Interviewer: The target is a conjugal transfer protein from Gammaproteobacteria, and this sequence may be just one domain of it: MTRRVPRIVKLLLLPSCPFSAFADSDAERTALAKIKHEIESLKPLIAEAKAQADSDARVQFQYDWLALDLDRMVLGIQEHLSAPSTQPRSFPPLKGDYRH
The binder is a nanobody, a single antibody domain of 116 residues, and it starts out as: QVQLVESGGGLVQPRGSLRLSCAASGFTFSNYIMSWYRQAPGKEREMVSTIAPLLDGINYSDSVKGRFTISRDNAKNTVYLHMNSLKPEDTAVYYCNAERGRRNPWGQGTQVTVSS

Co-folded model of the target and the binder:
């Protein structure tokens, strides 16, 4: 006779509802820190693109304005992460249009 | 608490040079976008130059590009504007500005006068 009962069933009974499916402040802060670092990592790519720029082109991309706007985004994220409950501050509008 | 103090303004002849300084206190200077603005009598305040702290962005208005150089010294909490080949149209009060998110303090300004 071949019937035996598996003994590991007890550990399988905690398919608990996902407690982390909601606005987890620590998880959000970790994700924001990653976003900040990814933006900061664009620095060598911007430098490479600028180095390839055709200074004789009719339309010239404004890499320094792009870098400034990215700095503003990074600094805004950093301010949020370092301040527990601050009202967003107004700052100069992003350049936004990088064609010239 | 946060203070910006401009210095180095004065009277200069056309094609002359000046160096403006902006000494900062009361904050972590190295994390601020630093800018120079100017305002001539009867005109709106305009951006002259900006230096970003993290991604090395340096920007100039078209009217000063090639003549002015912005720099910063984080150890001295100071931003500089080296002005060369000055013209009468550069006559203005020059203001230092710092920017980081919600913080945007201004200095009180320093007068630059280029004789005509």
How does that starting design sit?

Designer: It lies across helices of the target, with a few loop residues at the edge. Numbering is sequential along each chain. From the binder's first loop, CDR1, Ile33 rests on the target's Leu68, Arg72 and Leu75. The second loop, CDR2, supplies most of the contacts: Thr50, Ala52, Pro53, Leu54 and Leu55 lie along the helices, Asp56 forms a salt bridge with Lys43, and the side chain of Asn59 hydrogen-bonds to the backbone of Asp64. In the third loop, CDR3, Glu99 pairs with Arg72 and Arg103 with Glu79. All of this, structures and outcomes alike, is computed by a prediction model; no experiment has tested it.

Interviewer: The first variant has three substitutions in CDR2: proline 53 to asparagine, glycine 57 to aspartate and isoleucine 58 to proline. What do the old residues touch?

Designer: Pro53 rests on the target's Leu75. Gly57 lightly meets Asp64 and Ala67, and Ile58 grazes Asp64. Together, the substitutions are expected to reduce affinity, so the starting design remains the best design so far. The model finds no reliable placement for the variant. A side chain at 57 may crowd the target, but the three effects can't be separated.

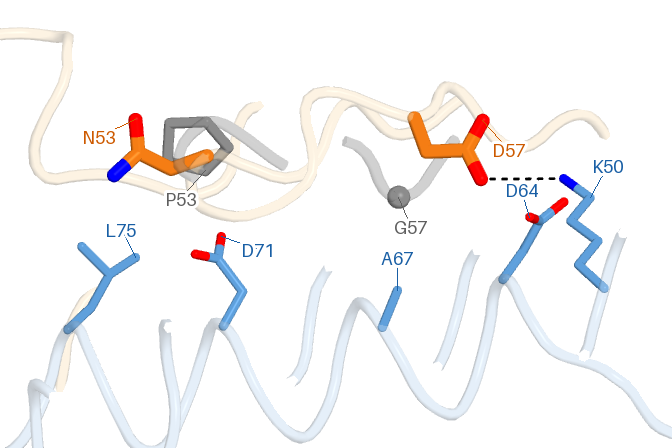
Glycine 57 to aspartate and proline 53 to asparagine, near target residues Asp64, Ala67 and Leu75; the old side chains are gray, the new ones orange and the target's residues blue. Throughout, dashed lines are the polar contacts of just the one model drawn; the discussion ignores those that don't recur across predictions.

Interviewer: Next, glycine 57 to serine, asparagine 59 to lysine and asparagine 104 to glutamate. What is there beforehand?

Designer: Gly57 has its light contact with Asp64 and Ala67. Asn59 hydrogen-bonds to the backbone of Asp64 and lies against Trp65, while Asn104, in CDR3, has no lasting contact. This variant is disfavored by the calculation, and the starting design stays in place. No dependable pose emerges. Lysine is longer than asparagine and charged, so it may not replace Asn59's contacts, though the blame could be shared.

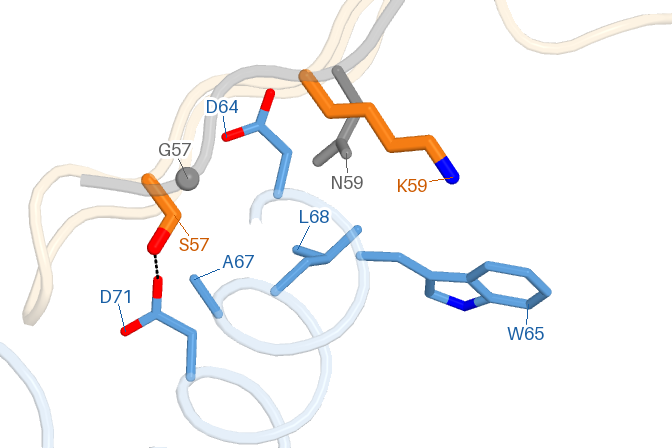
Asparagine 59 to lysine and glycine 57 to serine, near target residues Asp64, Trp65 and Ala67.

Interviewer: Then one that spans all three loops: isoleucine 33 to asparagine, glycine 57 to proline and glutamate 99 to tyrosine?

Designer: Ile33 covers Leu68, Arg72 and Leu75, Gly57 lies lightly by Asp64 and Ala67, and Glu99 pairs with Arg72 while touching Pro92. With all three replaced, predicted affinity falls and the best design so far is unchanged. Again the model can't place the binder with confidence. One plausible factor is that tyrosine has no negative charge to offer Arg72, but this variant doesn't isolate it.

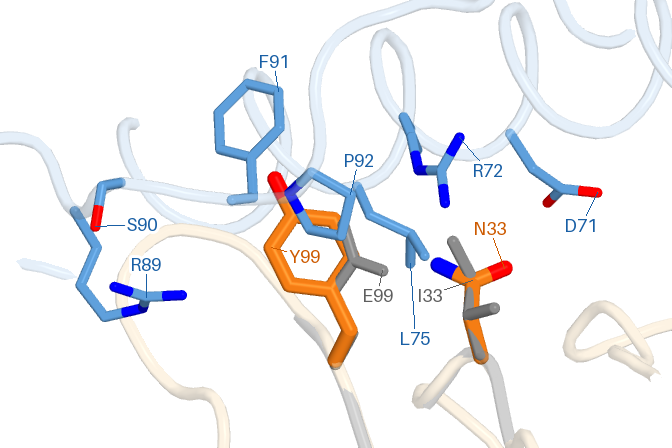
Glutamate 99 to tyrosine and isoleucine 33 to asparagine, with the variant laid onto the earlier design's pose, near target residues Arg72, Leu75 and Pro92.

Interviewer: Back to CDR2: leucine 55 to tyrosine, aspartate 56 to isoleucine and isoleucine 58 to proline?

Designer: Leu55 touches Lys43, Leu70 and Asp71, and its backbone hydrogen-bonds to Asp71. Asp56 holds its salt bridge with Lys43, and Ile58 grazes Asp64. The combination is predicted to be damaging and isn't carried forward. There is no trustworthy pose to read. Uncharged isoleucine can't keep the salt bridge with Lys43, which may contribute, but the result belongs to all three substitutions.

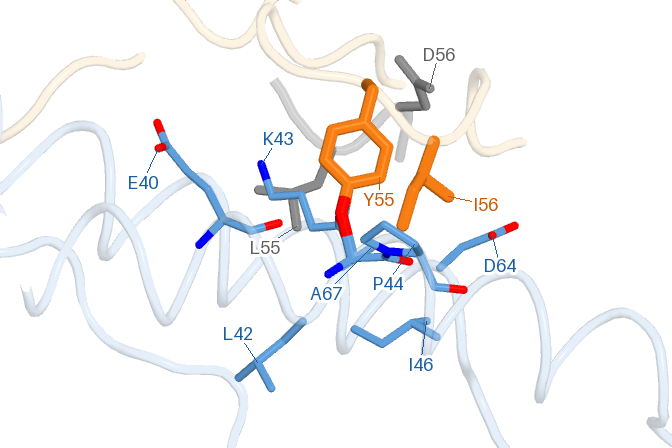
Leucine 55 to tyrosine and aspartate 56 to isoleucine, near target residues Leu42, Lys43 and Ala67.

Interviewer: What about glycine 57 to leucine, alone?

Designer: The glycine makes only slight contact with Asp64 and Ala67. Putting leucine there is predicted to diminish binding, so glycine stays. The model loses its confident pose here too, and this time a single substitution is responsible. The likeliest reason is size: glycine has no side chain, and leucine's may not fit so close to the target.

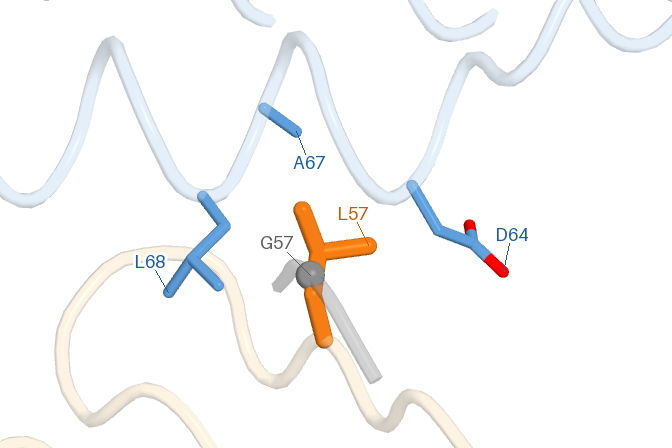
Glycine 57 to leucine, near target residues Asp64, Ala67 and Leu68.

Interviewer: Now isoleucine 33 to leucine, in CDR1?

Designer: Ile33 lies on Leu68, Arg72 and Leu75. The substitution is predicted to be tolerated, with affinity about level, and the best design so far keeps its isoleucine. Leu33 still meets Leu68 and Arg72 but no longer Leu75. The two side chains are similarly greasy and equal in size, which probably explains the small effect.

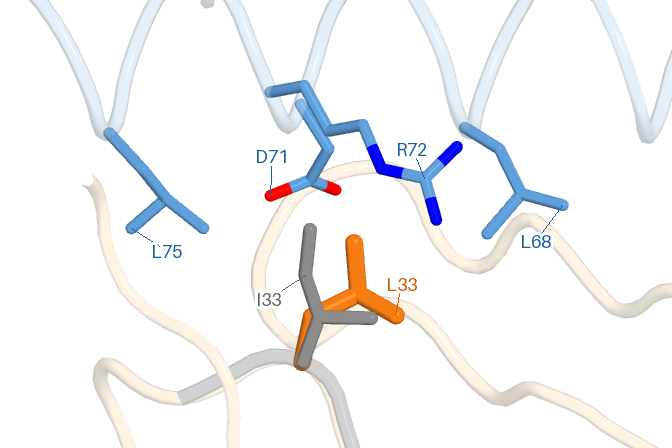
Isoleucine 33 to leucine, near target residues Leu68, Arg72 and Leu75.

Interviewer: In CDR3, arginine 103 to asparagine?

Designer: Arg103 forms a salt bridge with the target's Glu79. Replacing it leaves predicted affinity essentially where it was, and arginine is kept. Asn103 has no lasting contact, and Asp56 no longer lies against Lys43. The salt bridge with Glu79 therefore seems to add little in this model.

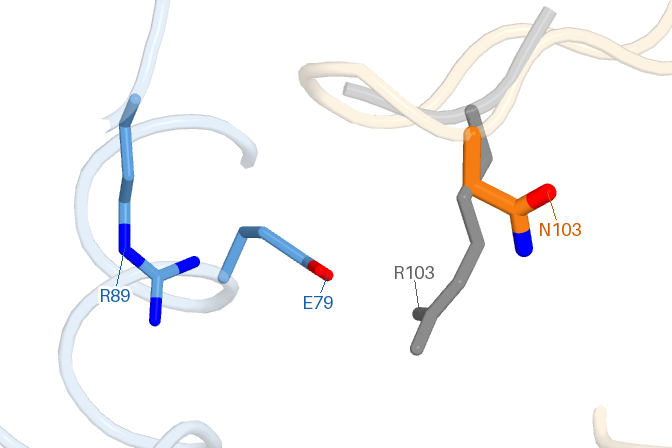
Arginine 103 to asparagine, near target residues Glu79 and Arg89.

Interviewer: And threonine 50 to serine, at the start of CDR2?

Designer: Thr50 touches Leu68. The calculation neither favors nor disfavors serine to any real degree, so threonine remains. Ser50 still meets Leu68, though Asp56 again loses its packing against Lys43. Serine is only slightly smaller than threonine, and the swap probably asks little of the interface.

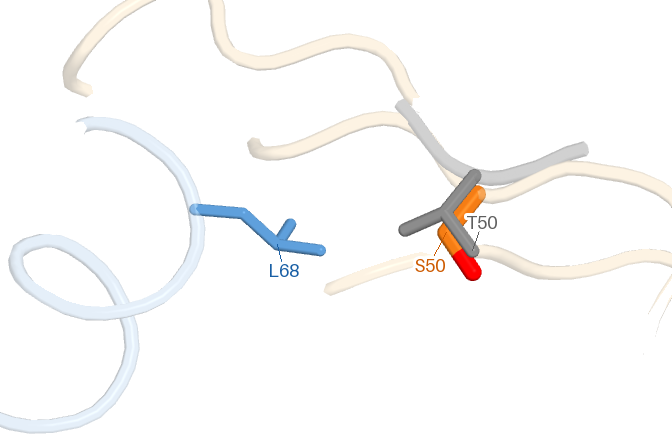
Threonine 50 to serine, near target residue Leu68.

Interviewer: Arginine 103 again, this time to lysine?

Designer: The old residue is the same partner of Glu79. Lysine is predicted to be tolerated, with no real change, and isn't carried forward. Although it keeps the positive charge, Lys103 makes no steady contact. As with asparagine, losing the pairing appears to cost little.

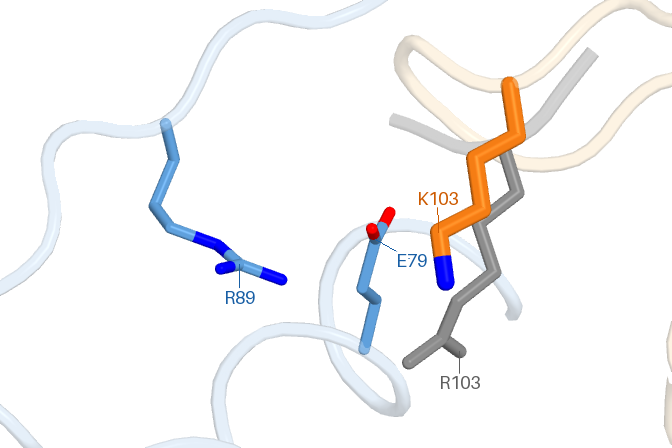
Arginine 103 to lysine, near target residues Glu79 and Arg89.

Interviewer: Leucine 54 to isoleucine, in the middle of CDR2?

Designer: Leu54 packs against Asp71, Val74 and Leu75, and its backbone hydrogen-bonds to Asp71. The substitution is expected to enhance affinity, and Ile54 is carried forward in the new best design so far. Its listed contacts are the same as leucine's, so they don't explain the gain. A better fit from isoleucine's different branching is possible, but that is only an inference.

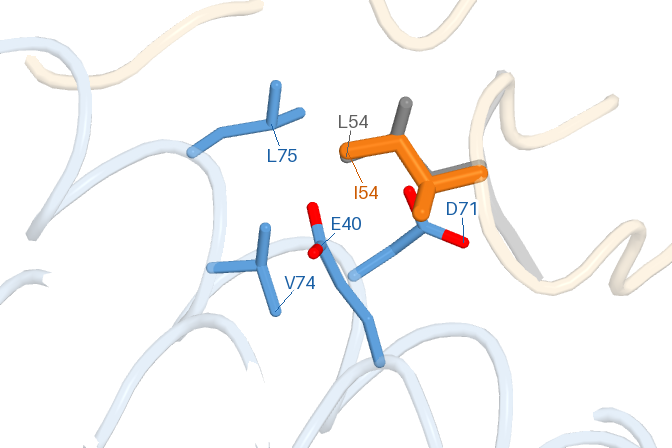
Leucine 54 to isoleucine, near target residues Asp71, Val74 and Leu75.

Interviewer: With Ile54 in place, leucine 55 to methionine?

Designer: Leu55 now touches Lys43, Ala67, Leu70 and Asp71, with its backbone hydrogen bond to Asp71. Methionine is predicted to make no meaningful difference, so leucine stays. Met55 keeps all those contacts and adds Leu42. Both side chains are greasy and of similar bulk, which fits the even result.

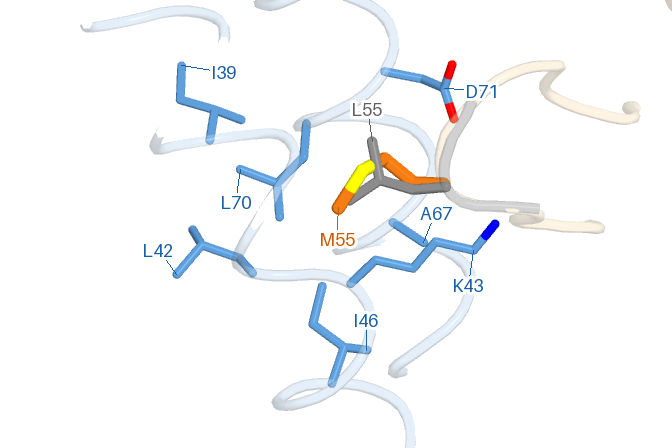
Leucine 55 to methionine, near target residues Leu42, Lys43, Ala67 and Leu70.

Interviewer: Glycine 101 to arginine, in CDR3?

Designer: Gly101 makes only a faint contact with the target's Ser90. Arginine here is predicted to boost binding, and it joins Ile54 in the new best design so far. Yet Arg101 itself has no steady contact. Elsewhere, the backbone of Asp56 gains a hydrogen bond to Asp71 and Arg100 reaches Phe91, while Ile54 no longer packs against Asp71. These shifts don't clearly account for the gain.

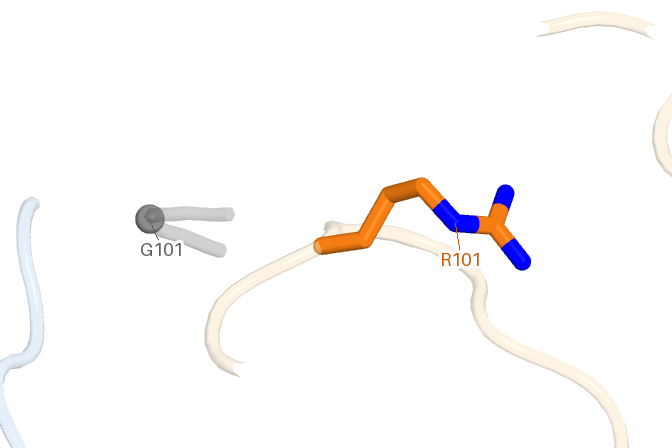
Glycine 101 to arginine, with the old binder laid onto the new pose; no target residue is close enough to be drawn.

Interviewer: Next, isoleucine 54 to leucine, glutamate 99 to tyrosine and arginine 102 to aspartate?

Designer: Ile54 touches Val74 and Leu75, and its backbone bonds to Asp71. Glu99 pairs with Arg72 and meets Pro92, and Arg102 hydrogen-bonds to Gln87. Predicted affinity falls sharply, and none of the three is kept. The binder has no reliable position in the model. Losing the negative charge opposite Arg72 is a reasonable suspect, though this variant can't settle it.

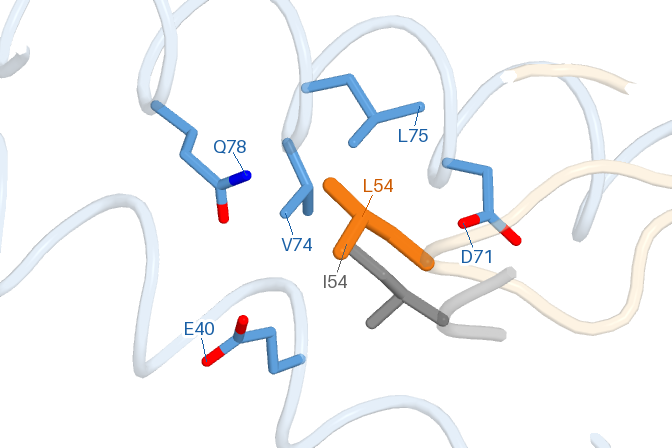
Isoleucine 54 to leucine, with the variant laid onto the earlier design's pose, near target residues Asp71, Val74 and Leu75.

Interviewer: Arginine 100 to asparagine?

Designer: Arg100 forms a salt bridge with Glu79, hydrogen-bonds to the backbone of Ser90 and packs against Ser90 and Phe91. Asparagine is disfavored by the calculation, so arginine stays for now. Asn100 keeps only a hydrogen bond to Glu79. Several neighbors adjust: Ala52, Ile54 and Arg101 gain contacts, while Asp56 loses its backbone bond to Asp71. Asparagine is shorter and uncharged, which probably explains much of the lost contact.

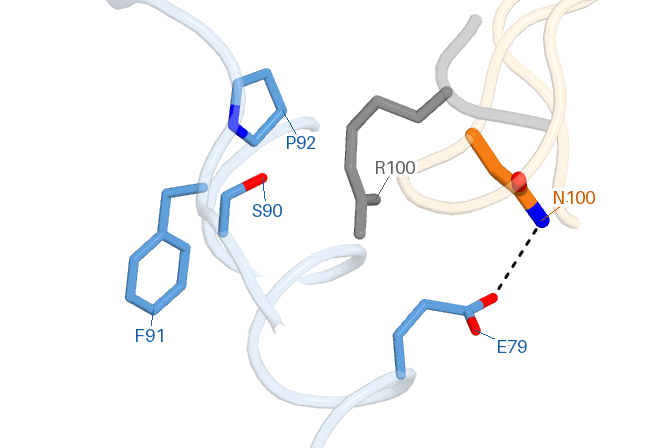
Arginine 100 to asparagine, near target residues Glu79, Ser90 and Phe91.

Interviewer: Glutamate 99 to tyrosine, now by itself?

Designer: Glu99 holds the salt bridge with Arg72 and touches Pro92. On its own, tyrosine is predicted to be severely damaging, and glutamate is retained. The model no longer finds a confident pose. The likely reason is charge: tyrosine cannot form a salt bridge with the positive Arg72.

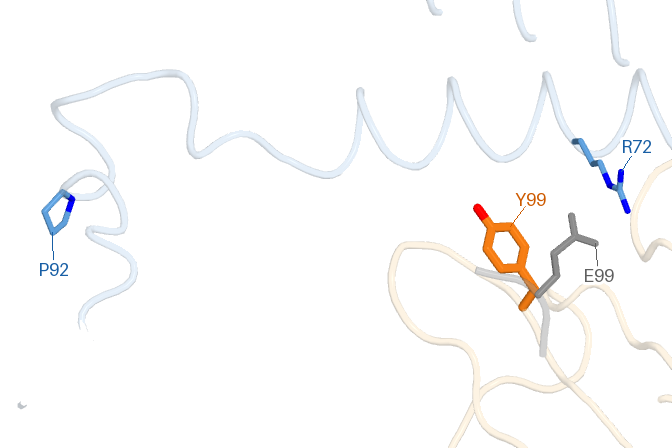
Glutamate 99 to tyrosine, near target residues Arg72 and Pro92.

Interviewer: Isoleucine 33 to valine, asparagine 59 to leucine and glutamate 99 to threonine?

Designer: Ile33 covers Leu68, Arg72 and Leu75, Asn59 now hydrogen-bonds to Trp65, and Glu99 pairs with Arg72. This trio is expected to reduce affinity by a wide margin, and the best design so far stands. Val33 only skims Leu75, and Thr99 has no lasting contact. Leu59 does gain packing on Trp65, Leu68 and Lys95. That added greasy contact evidently doesn't make up for the losses, among which the missing charge at 99 is a likely contributor.

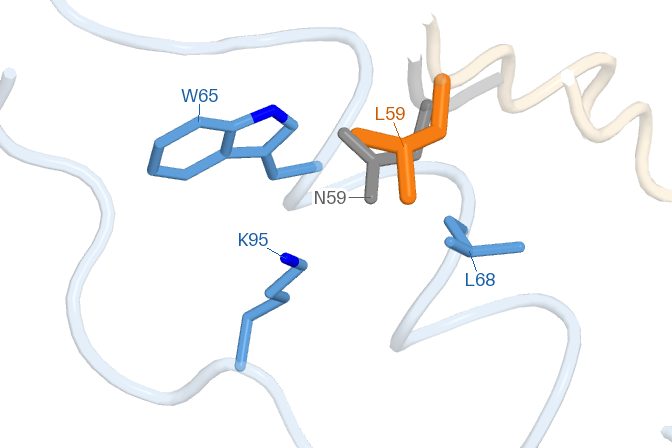
Asparagine 59 to leucine, near target residues Trp65, Leu68 and Lys95.

Interviewer: Arginine 102 to histidine?

Designer: Arg102 hydrogen-bonds to Gln87 and packs against it. Histidine is predicted to be tolerated, leaving affinity about the same, and arginine is kept. His102 just brushes Gln87, so that contact seems to matter little.

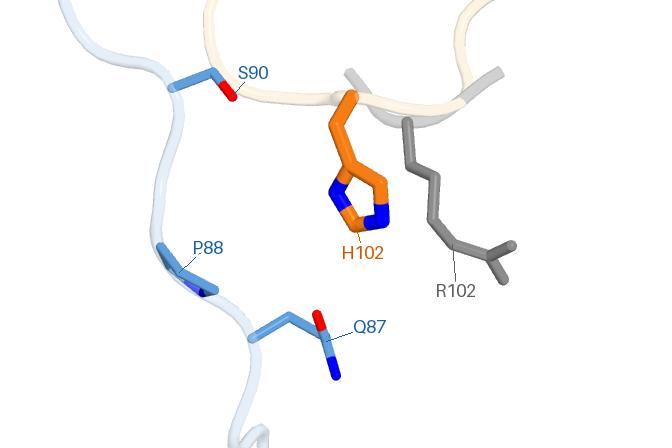
Arginine 102 to histidine, near target residues Gln87, Pro88 and Ser90.

Interviewer: And isoleucine 54 to tyrosine?

Designer: Ile54 sits on Val74 and Leu75, with its backbone bonded to Asp71. Tyrosine is predicted to diminish binding greatly, so isoleucine stays. The binder shifts on the target. Tyr54 keeps the backbone bond and touches Asp71 and Val74 but not Leu75, and Pro53 loses Leu75 as well. Tyrosine is probably too large for this spot.

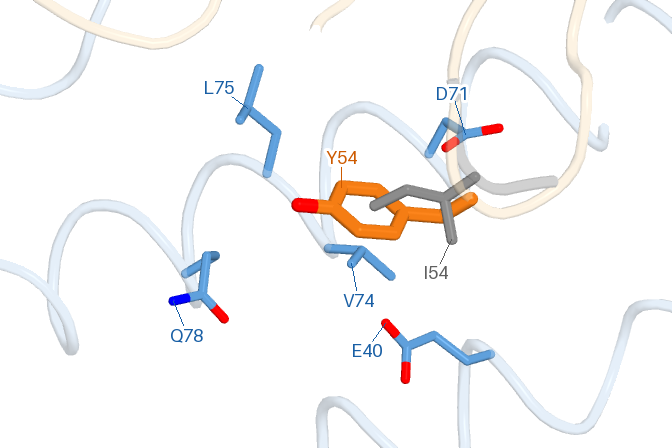
Isoleucine 54 to tyrosine, near target residues Asp71, Val74 and Leu75.

Interviewer: Alanine 52 to glycine, leucine 55 to phenylalanine and arginine 100 to histidine?

Designer: Ala52 touches Asp71. Leu55 meets Lys43, Ala67, Leu70 and Asp71, and Arg100 has its contacts with Glu79, Ser90 and Phe91. The combination is predicted to be advantageous, and all three substitutions enter the new best design so far. Phe55 keeps leucine's contacts and adds Ile39, Glu40, Leu42, Ile46 and Val74. Gly52 touches the target only faintly, and His100 has no steady contact. The larger, aromatic side chain at 55 may drive the gain, but the three were not tested apart.

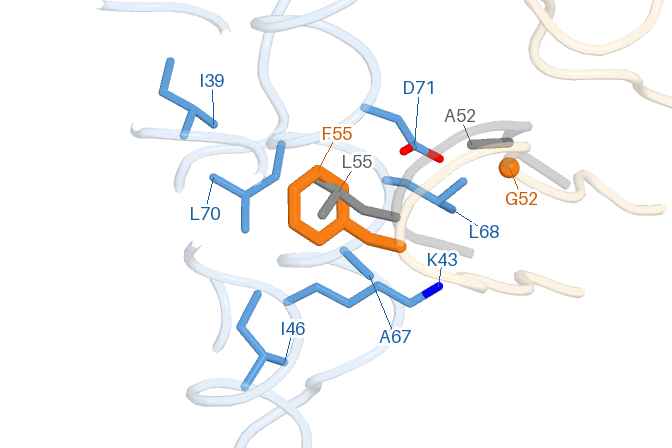
Leucine 55 to phenylalanine and alanine 52 to glycine, near target residues Ile39, Lys43, Ile46 and Leu70.

Interviewer: That was the last variant. Which design is best overall?

Designer: The one just described. It carries Gly52, Ile54, Phe55, His100 and Arg101, is predicted to bind far better than the starting design, and has a confidently modelled interface: QVQLVESGGGLVQPRGSLRLSCAASGFTFSNYIMSWYRQAPGKEREMVSTIGPIFDGINYSDSVKGRFTISRDNAKNTVYLHMNSLKPEDTAVYYCNAEHRRRNPWGQGTQVTVSS

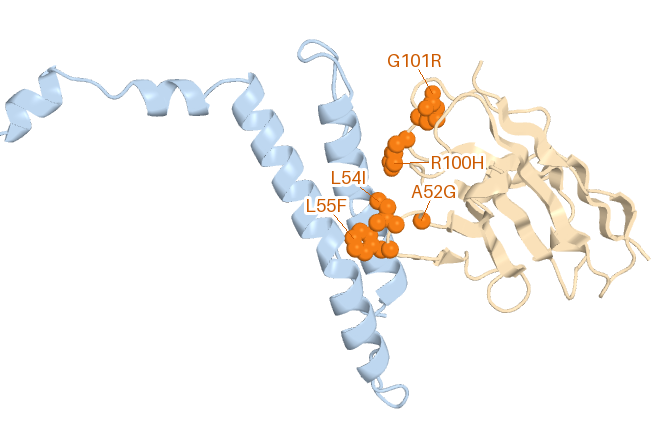
The whole final complex, with the target in pale blue, the binder in pale orange and the side chains that differ from the start as orange spheres.

Interviewer: So what does this target want from a binder?

Designer: The predictions favor a greasy center flanked by well-placed charges. At 55, a large hydrophobic side chain suits the patch around Leu42, Ile46, Ala67 and Leu70. Leucine and methionine come out even, and phenylalanine appears in the best design, though alongside two other substitutions. At 54, isoleucine is favored over leucine, and tyrosine is best avoided. At 33, isoleucine or leucine will do; asparagine and valine appear only in losing combinations.

Charge matters most clearly at 99, where glutamate faces the target's Arg72: tyrosine alone is badly disfavored, and threonine fares no better in company. Asp56 is worth keeping for Lys43, although its one replacement was never isolated. Position 57 favors glycine, since all four replacements lose, leucine on its own. Asn59 also looks worth keeping, but both of its replacements came in combinations, as did proline at 58.

Elsewhere there is more freedom. Serine at 50, histidine at 102, and asparagine or lysine at 103 change little. Arginine at 101 is favored for reasons the contacts don't show. Position 100 stays open: asparagine alone is disfavored, yet histidine sits in the best design. Testing Phe55, Gly52 and His100 separately would show which of them earns its place.